Antibody mutations against a MazG family protein

The starting design is an antibody Fv that sits across helices and a connecting loop of its target, a MazG family protein. All structures and binding changes here are computed from modelled complexes rather than measured. Numbering runs sequentially along each chain.

Target sequence: MGTMDKIIKLSMENEKSLEQIALKMSEEVGEVSQALLSHLKASGSEYKKLGAEDVIEECVDVMIVAYSLIFKLGGNNSDIHRLTREKVDKWEEKVRG

Starting design: VH: EVQLQQSGAELVKPGSSVKISCKTSGDGFTLSHINWVKQSHGKSLEWIGNIFPLADVTRYNQKFKGKATLTVDKSSSTAYIQLNSLTSEDSAVYYCARSDYPVSEDGIGGFEYWGQGTTLTVSS VL: DIVMTQSPASLSASVGDTVTITCRASEFIDNALTWYQQKQGGSPQLLVYAASNLADAVPSRFSGSGSGTQFSLKINRLQPEDFGTYYCQHVSGLRSAFGGGTKLEIK

Co-folded model of the target and the binder:
Amino acid sequence: MGTMDKIIKLSMENEKSLEQIALKMSEEVGEVSQALLSHLKASGSEYKKLGAEDVIEECVDVMIVAYSLIFKLGGNNSDIHRLTREKVDKWEEKVRG
Amino acid sequence: EVQLQQSGAELVKPGSSVKISCKTSGDGFTLSHINWVKQSHGKSLEWIGNIFPLADVTRYNQKFKGKATLTVDKSSSTAYIQLNSLTSEDSAVYYCARSDYPVSEDGIGGFEYWGQGTTLTVSS
Amino acid sequence: DIVMTQSPASLSASVGDTVTITCRASEFIDNALTWYQQKQGGSPQLLVYAASNLADAVPSRFSGSGSGTQFSLKINRLQPEDFGTYYCQHVSGLRSAFGGGTKLEIK
């Protein structure tokens, strides 16, 4: 069972409501901001690489919660790939155009 | 074992509405997509739309928006399609089909379980 | 909307033949393609999912291949029970579209 299949399975087994998952996503975004602000306030610190890795980890947490919401709404990987492609193509058009 | 049992054949007049049921047995109704498919005589299969009972979210093929309404009753594990403003073009066999969450490592599956079909005849 | 173009529309073959049916998507669908068999008077039955995975109890003489926009279903050593109509389908959680079908008849 691949990693994405595990996320789907765990998301469907999760008893949280759609509203609770959306609130969890907001919390994780807040943790990204907290980690980034801590990293920037420590910008004169010799340990900056540890701060950046924490920000990256919190971003991954946001991504996992976002996947859970997509799956709970009935989307799957094919939907994610298609919509990502469409959004990235649109973004490229704005940059090039 | 998952089985889908559809309501019986319908003979109706133009301009009326009909509601076809699809009762499922077995586990997993709320975690599956219930799809509806139209097959006119001598024609291919057409996807009408689906409903995801967990979130009560529907999706429609653009061709069938305004024509079809998909609903579920989770307590009885039953899905419904209502077809409105019927014309002879709506005469077809209508299938329900269930797609559980993915069985492959890519998270992509097909319609694993199908109902027996419901023949709708719209005649003047 | 995505369009699935299936060919040929009909095919006559003898028992023992090898046949190939093709399906083309109007946009990139990765491997999100499914094949069904429908016999006279019956509901469609799943043969292949995710382009190349055989459904349970499907004989190994069936095989699916392809990705992106081009897909094939191959039936080796055709048996009497293989005659019927075959459909390709793009399916996801949010949308689906069927090909036009291929009627496979005894010659």

Heavy-chain Phe52 lies against target Met12, Lys72, Leu73 and Gly74, with heavy-chain Leu31, Leu54 and Ala55 around it. Heavy-chain His33 hydrogen-bonds to the backbone of target Gly74, while heavy-chain Tyr101 and Glu105 reach target Ile8 and Asp5, respectively. Light-chain Ser92, Gly93 and Leu94 hydrogen-bond to target Asp79, and light-chain Phe28 and Asp30 meet target Arg85. Like charges also come close: light-chain Glu27 is near target Glu86, and light-chain Arg95 is near target Arg82. Each candidate is made from the running best, initially this design.

1. What happens with heavy-chain p.His33Asn / light-chain p.Leu94Val, in CDR-H1 and CDR-L3? The candidate is predicted to bind worse and is dropped. Heavy-chain His33 had bonded to and rested on target Gly74, and light-chain Leu94 had done the same at target Asp79. Shorter side chains may not reach as well, but the new complex cannot be placed reliably, and neither mutation can be blamed individually.

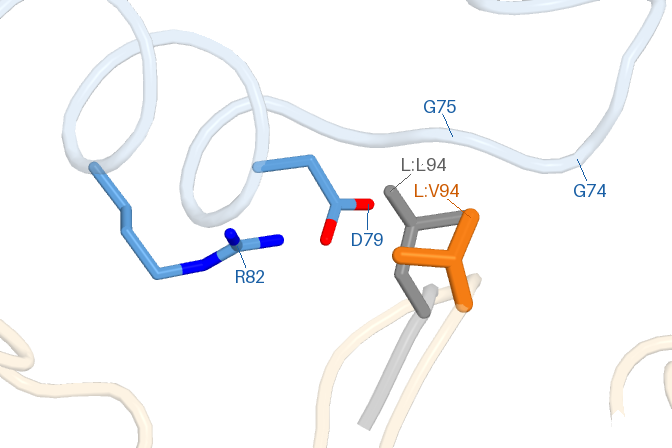
Light-chain p.Leu94Val is shown with the old side chain in gray, the new one in orange, and target Gly74, Gly75, Asp79 and Arg82 in blue. In every panel, a dashed line is a polar contact in that particular model; the text counts only contacts that most of the models share.

2. How does the design take heavy-chain p.Arg59Thr / light-chain p.Arg95Tyr, in CDR-H2 and CDR-L3? It scores about level, so the start remains the running best. Heavy-chain position 59 loses only a glancing contact with target Leu73. Light-chain Tyr95 removes the positive charge beside target Arg82 but only grazes that residue and Asp79, while light-chain Leu94 gains contact with target Gly74. Relieved repulsion and lost packing may offset each other.

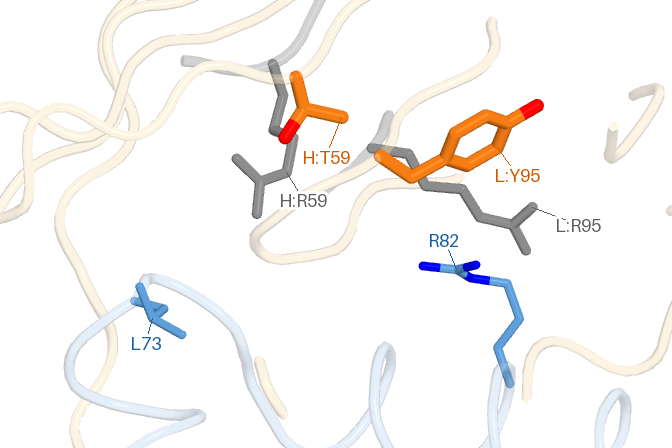
Light-chain p.Arg95Tyr / heavy-chain p.Arg59Thr appear with target Leu73 and Arg82.

3. What comes of heavy-chain p.Phe52Tyr / light-chain p.Phe28Ala, in CDR-H2 and CDR-L1? A predicted loss, and neither is kept. The first adds a hydroxyl to the ring lying against target Met12 and Lys72 through Gly74; the second removes the ring lying on target Arg85. Either could be costly, but without a trustworthy pose the contacts cannot settle it.

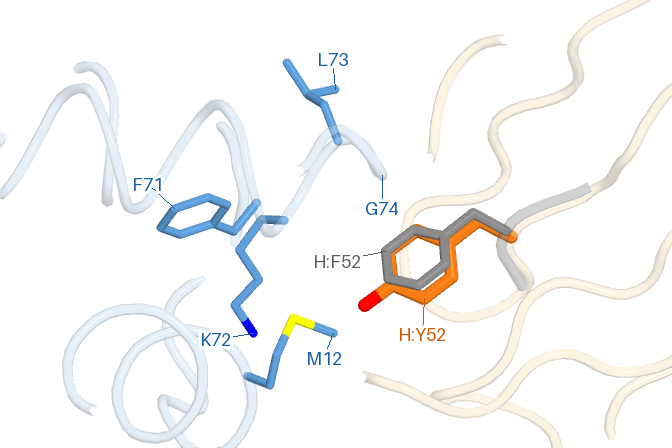
Heavy-chain p.Phe52Tyr is drawn among target Met12, Phe71, Lys72, Leu73 and Gly74.

4. Where does heavy-chain p.Tyr101Phe, in CDR-H3, leave us? Predicted binding is about the same, and tyrosine stays. Tyrosine rests on target Ile8, whereas phenylalanine also reaches target Met12, Phe71, Gly74 and Gly75. A plain ring seems compatible with this largely nonpolar patch, though the contacts do not explain why the wider coverage brings no gain.

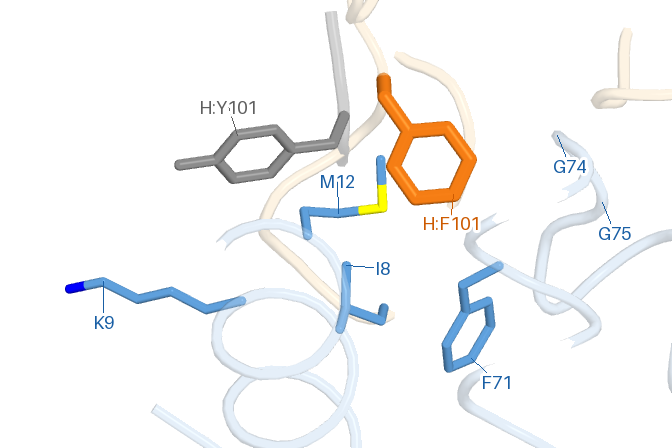
Heavy-chain p.Tyr101Phe is shown with target Ile8, Lys9, Met12, Phe71, Gly74 and Gly75.

5. How about heavy-chain p.Phe52Ile / light-chain p.Asp30Ser / light-chain p.Leu94Phe / light-chain p.Arg95Tyr? This candidate scores below the running best and is set aside. It gives up the heavy-chain ring by target Leu73 and the light-chain charge paired with target Arg85, and it puts rings into CDR-L3 where the old residues met target Asp79 and Arg82. No dependable placement emerges, so the cause remains open.

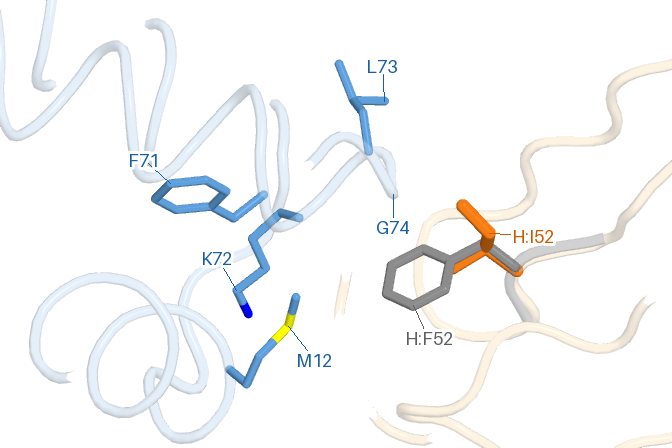
Heavy-chain p.Phe52Ile is laid onto the earlier design's pose, with target Met12, Phe71, Lys72, Leu73 and Gly74.

6. What would you expect from light-chain p.Ala32Asp / p.Arg95Leu, in CDR-L1 and CDR-L3? The pair brings a predicted gain and becomes the running best. Light-chain Ala32 hardly reached target Ser78, but aspartate sits against it and forms a hydrogen bond. Light-chain Leu95 keeps the packing on target Arg82 while shedding the like charge, whereas tyrosine had let that packing slip. Both changes make chemical sense, although their contributions cannot be separated.

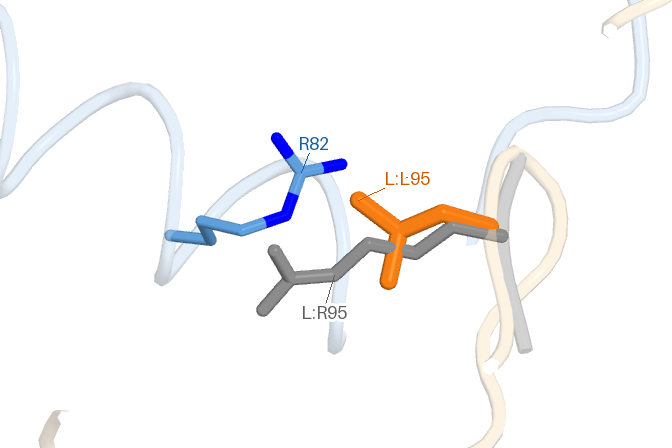
Light-chain p.Arg95Leu appears beside target Arg82.

7. What does heavy-chain p.Glu105Tyr do in CDR-H3? The candidate is predicted to bind better and is carried forward. In the running best, glutamate only brushed target Asp5. Tyrosine lies against target Met4, Ile8, Phe71 and Asn77, makes backbone hydrogen bonds with Asp5 and Asn77, and hydrogen-bonds to target His81, which loses its bond to light-chain Asp30. The likely benefit is a ring that covers nonpolar surface while offering a polar tip.

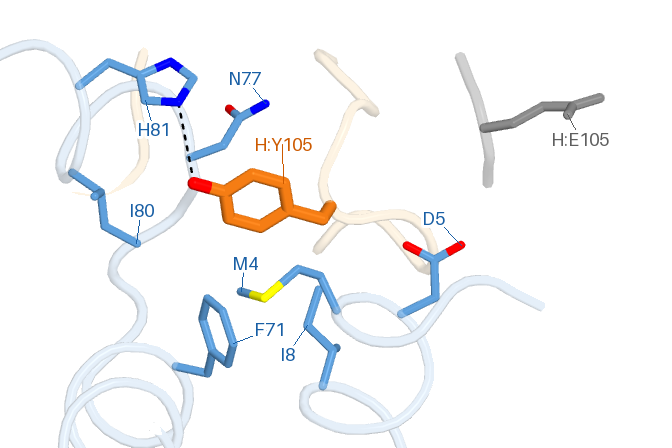
Heavy-chain p.Glu105Tyr is shown, the old binder laid onto the new pose, with target Met4, Asp5, Ile8, Phe71, Asn77, Ile80 and His81.

8. Where do heavy-chain p.Phe52Leu / heavy-chain p.Val57Thr / light-chain p.Ser92Asp / light-chain p.Leu94Val take the design? To a large predicted loss, and all are discarded. Heavy-chain Phe52 had covered target Lys72 through Gly74, with heavy-chain Val57 grazing Leu73; light-chain Ser92 and Leu94 had bonded to target Asp79. Losing the ring and putting an acid near Asp79 are plausible causes, but the new pose is too uncertain to confirm either.

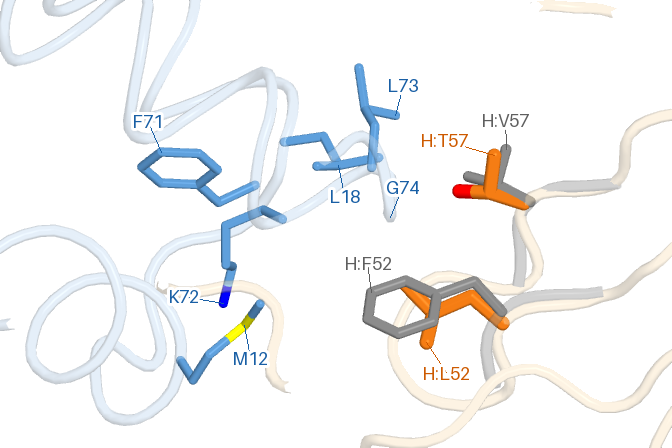
Heavy-chain p.Phe52Leu / p.Val57Thr are laid onto the earlier design's pose, with target Met12, Leu18, Phe71, Lys72, Leu73 and Gly74.

9. How does heavy-chain p.Leu31Ile fare in CDR-H1? It scores about even and is not adopted. Leucine rests on target Met12, while isoleucine, branching nearer the backbone, only skims it. That particular contact therefore seems to contribute little.

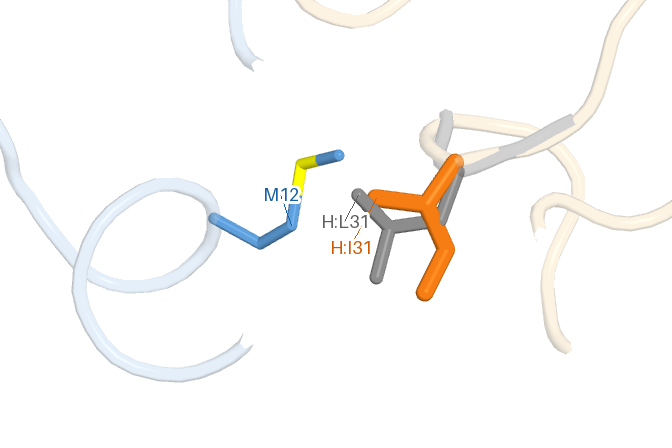
Heavy-chain p.Leu31Ile is drawn beside target Met12.

10. What follows from heavy-chain p.Tyr105Ser? The design is predicted to bind worse, so tyrosine stays. Serine retains contact with target Met4 and the backbone bond to target Asp5, and even adds a hydrogen bond to Asp5. However, it loses target Ile8, Phe71, Asn77 and His81. A small polar residue apparently cannot replace tyrosine's coverage and reach.

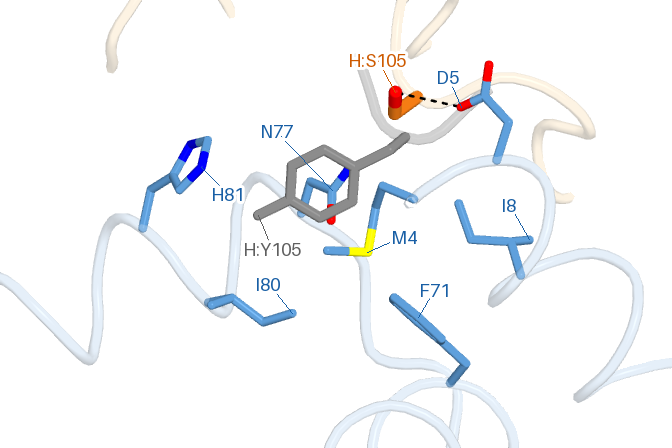
Heavy-chain p.Tyr105Ser appears with target Met4, Asp5, Ile8, Phe71, Asn77, Ile80 and His81.

11. What of heavy-chain p.Leu31Ser / heavy-chain p.Tyr105Glu / heavy-chain p.Asp106Asn / light-chain p.Asp30Arg? The combination scores below the running best and is dropped. Heavy-chain Glu105 holds only target Met4, and heavy-chain positions 31 and 106 lose touch with target Met12 and Asn77. Light-chain position 30 trades its salt bridge with target Arg85 for packing on His81. Light-chain Phe28 also gains target His81 while losing a backbone bond to Arg85, and heavy-chain Ile108 replaces Tyr101 against target Asn76. Given candidate 7, losing heavy-chain Tyr105 probably accounts for part of the decline.

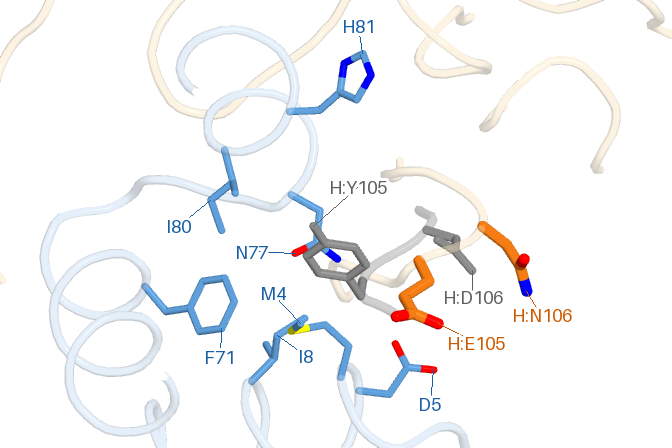
Heavy-chain p.Tyr105Glu / p.Asp106Asn are shown with target Met4, Asp5, Ile8, Phe71, Asn77, Ile80 and His81.

12. Which way does light-chain p.Asp30Tyr move the prediction? Hardly at all, and aspartate is retained. The salt bridge with target Arg85 disappears, as does the backbone bond between light-chain Phe28 and that arginine, while tyrosine settles against target His81. Either the new packing compensates or those bonds are worth little, as often happens where water competes for charged groups.

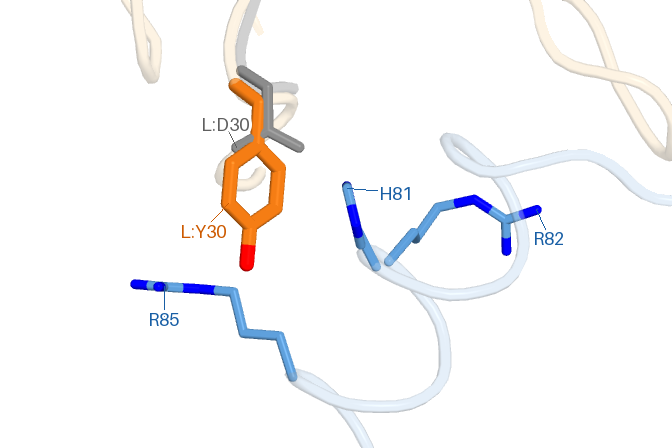
Light-chain p.Asp30Tyr is drawn with target His81, Arg82 and Arg85.

13. What happens with heavy-chain p.Ala55Met / heavy-chain p.Tyr101Phe / heavy-chain p.Val103Met / light-chain p.Phe28Glu? This candidate scores above the running best and replaces it. Where alanine and valine made only faint contact, heavy-chain Met55 lies against target Ser17, Leu18 and Lys72, and heavy-chain Met103 against target Ile8 and Lys9. Heavy-chain Phe101 gives up a hydrogen bond to the backbone of target Gly75 and picks up target Phe71. Light-chain Glu28 preserves the packing and backbone bond at target Arg85. The long, flexible methionines are a tempting explanation, since heavy-chain p.Tyr101Phe alone was neutral earlier, but neither is isolated here.

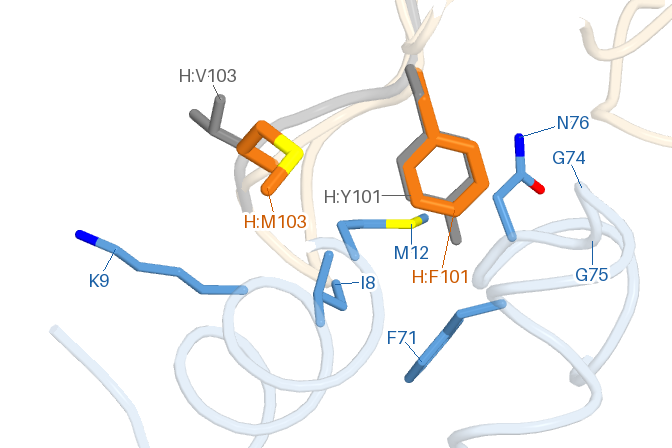
Heavy-chain p.Tyr101Phe / p.Val103Met appear with target Ile8, Lys9, Met12, Phe71, Gly74, Gly75 and Asn76.

14. How do heavy-chain p.Ser104Asn / light-chain p.Glu28Val compare? Predicted binding is essentially unchanged, and the running best stands. Heavy-chain Asn104, in CDR-H3, skims target Asp5 and Ile8 just as serine did. Light-chain Val28 keeps the packing and backbone bond at target Arg85. Phenylalanine, glutamate and valine all manage this, suggesting that side-chain identity matters little there.

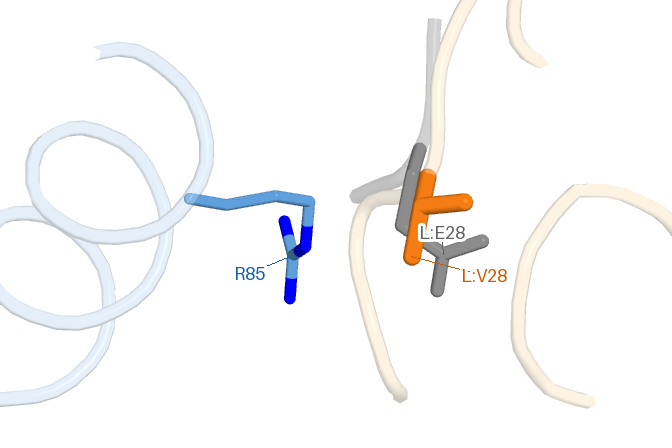
Light-chain p.Glu28Val is shown beside target Arg85.

15. What does heavy-chain p.Phe52Tyr do on its own? It produces a large predicted loss, and phenylalanine stays. The original ring sits against target Met12, Lys72, Leu73 and Gly74; with tyrosine, no reliable arrangement is found. This time the added hydroxyl is the only difference. The site may lack room for it or bury it without a partner, though neither can be checked against new contacts.

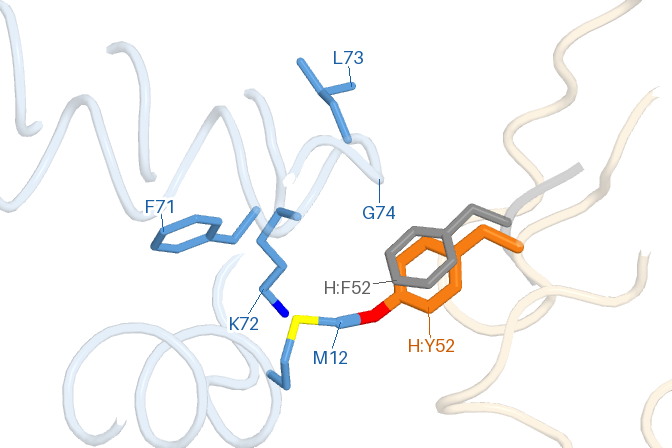
Heavy-chain p.Phe52Tyr appears among target Met12, Phe71, Lys72, Leu73 and Gly74.

16. What is your guess for heavy-chain p.Ser104Arg / light-chain p.Gly93Pro? The pair is predicted to bind worse and is left behind. Heavy-chain Arg104 rests on target Asp5, which serine only brushed. Light-chain Pro93 meets target Gly75 and Asn76 but loses glycine's backbone bond to target Asp79. Proline has no amide hydrogen to donate and restricts loop shape, making it a reasonable suspect, although the arginine may contribute.

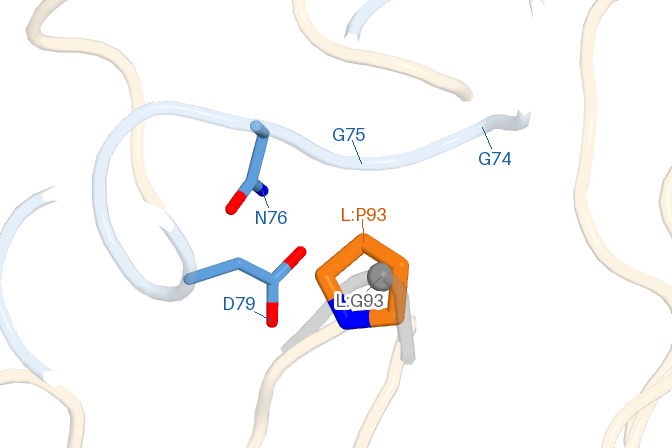
Light-chain p.Gly93Pro is drawn with target Gly74, Gly75, Asn76 and Asp79.

17. How does heavy-chain p.Asp56Gly play out in CDR-H2? It roughly ties with the running best and is not kept. Neither residue has a lasting contact with the target. Elsewhere, heavy-chain Tyr105 loses its hydrogen bond to target His81, hinting that this bond is not the main source of that tyrosine's value.

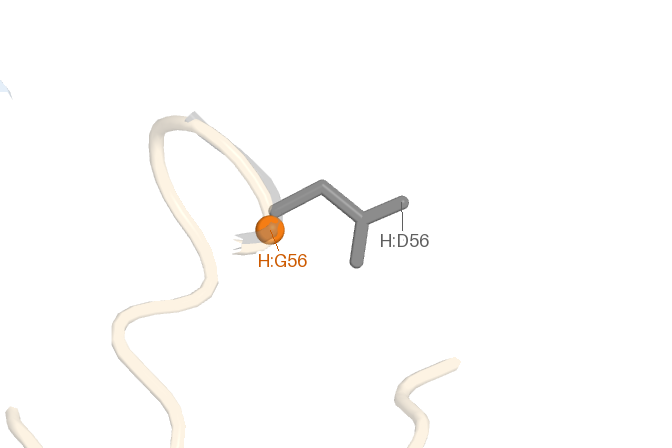
Heavy-chain p.Asp56Gly is shown with no target residue near enough to draw.

18. What comes of heavy-chain p.Met55Arg? There is no clear predicted gain or loss, so methionine remains. Methionine lies against target Ser17, Leu18 and Lys72. Arginine keeps Leu18 and hydrogen-bonds to the backbones of target Glu15 and Lys16, but brings positive charge near target Lys72, which heavy-chain Leu54 now contacts. The new bonds may balance the repulsion and altered packing.

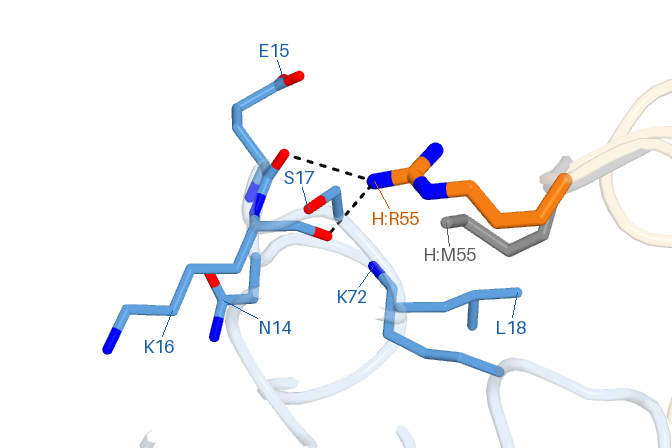
Heavy-chain p.Met55Arg appears with target Asn14, Glu15, Lys16, Ser17, Leu18 and Lys72.

The best design overall is candidate 13, carrying heavy-chain p.Ala55Met / p.Tyr101Phe / p.Val103Met / p.Glu105Tyr and light-chain p.Phe28Glu / p.Ala32Asp / p.Arg95Leu. It is predicted to bind far better than the start, with moderate confidence in the modelled interface.

Final design: VH: EVQLQQSGAELVKPGSSVKISCKTSGDGFTLSHINWVKQSHGKSLEWIGNIFPLMDVTRYNQKFKGKATLTVDKSSSTAYIQLNSLTSEDSAVYYCARSDFPMSYDGIGGFEYWGQGTTLTVSS VL: DIVMTQSPASLSASVGDTVTITCRASEEIDNDLTWYQQKQGGSPQLLVYAASNLADAVPSRFSGSGSGTQFSLKINRLQPEDFGTYYCQHVSGLLSAFGGGTKLEIK

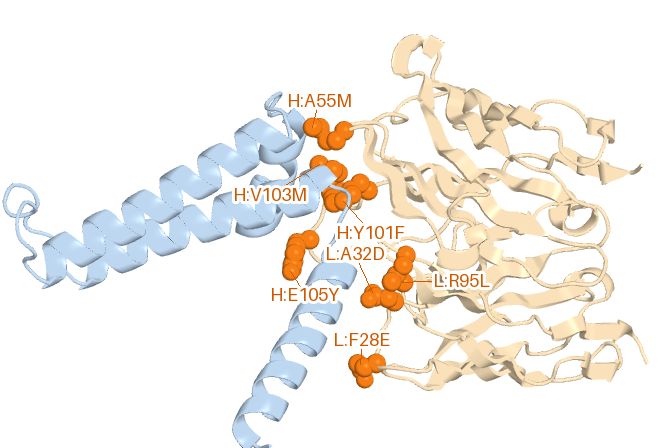
The whole final complex shows the target in pale blue, the binder in pale orange, and side chains that differ from the start as orange spheres.

So what does this target want from a binder? The predictions most clearly favor phenylalanine at heavy-chain 52, against target Met12 and Lys72 through Gly74, and tyrosine at heavy-chain 105, across target Met4, Ile8, Phe71 and Asn77. Either ring serves at heavy-chain 101. Long side chains at heavy-chain 55 and 103 are favored as part of a group, with methionine and arginine comparable at 55. Light-chain Asp32 by target Ser78 and uncharged light-chain Leu95 on target Arg82 are favored as a pair. Light-chain 28 and 30 and heavy-chain 31 and 56 tolerate some variation.

The predictions argue against a small polar or acidic residue at heavy-chain 105, and against replacing heavy-chain Phe52, even with tyrosine. More tentatively, because the evidence comes from combined mutations, they favor keeping heavy-chain His33 on target Gly74 and light-chain Ser92, Gly93 and Leu94 bonded to target Asp79, with no acid or proline introduced into that stretch.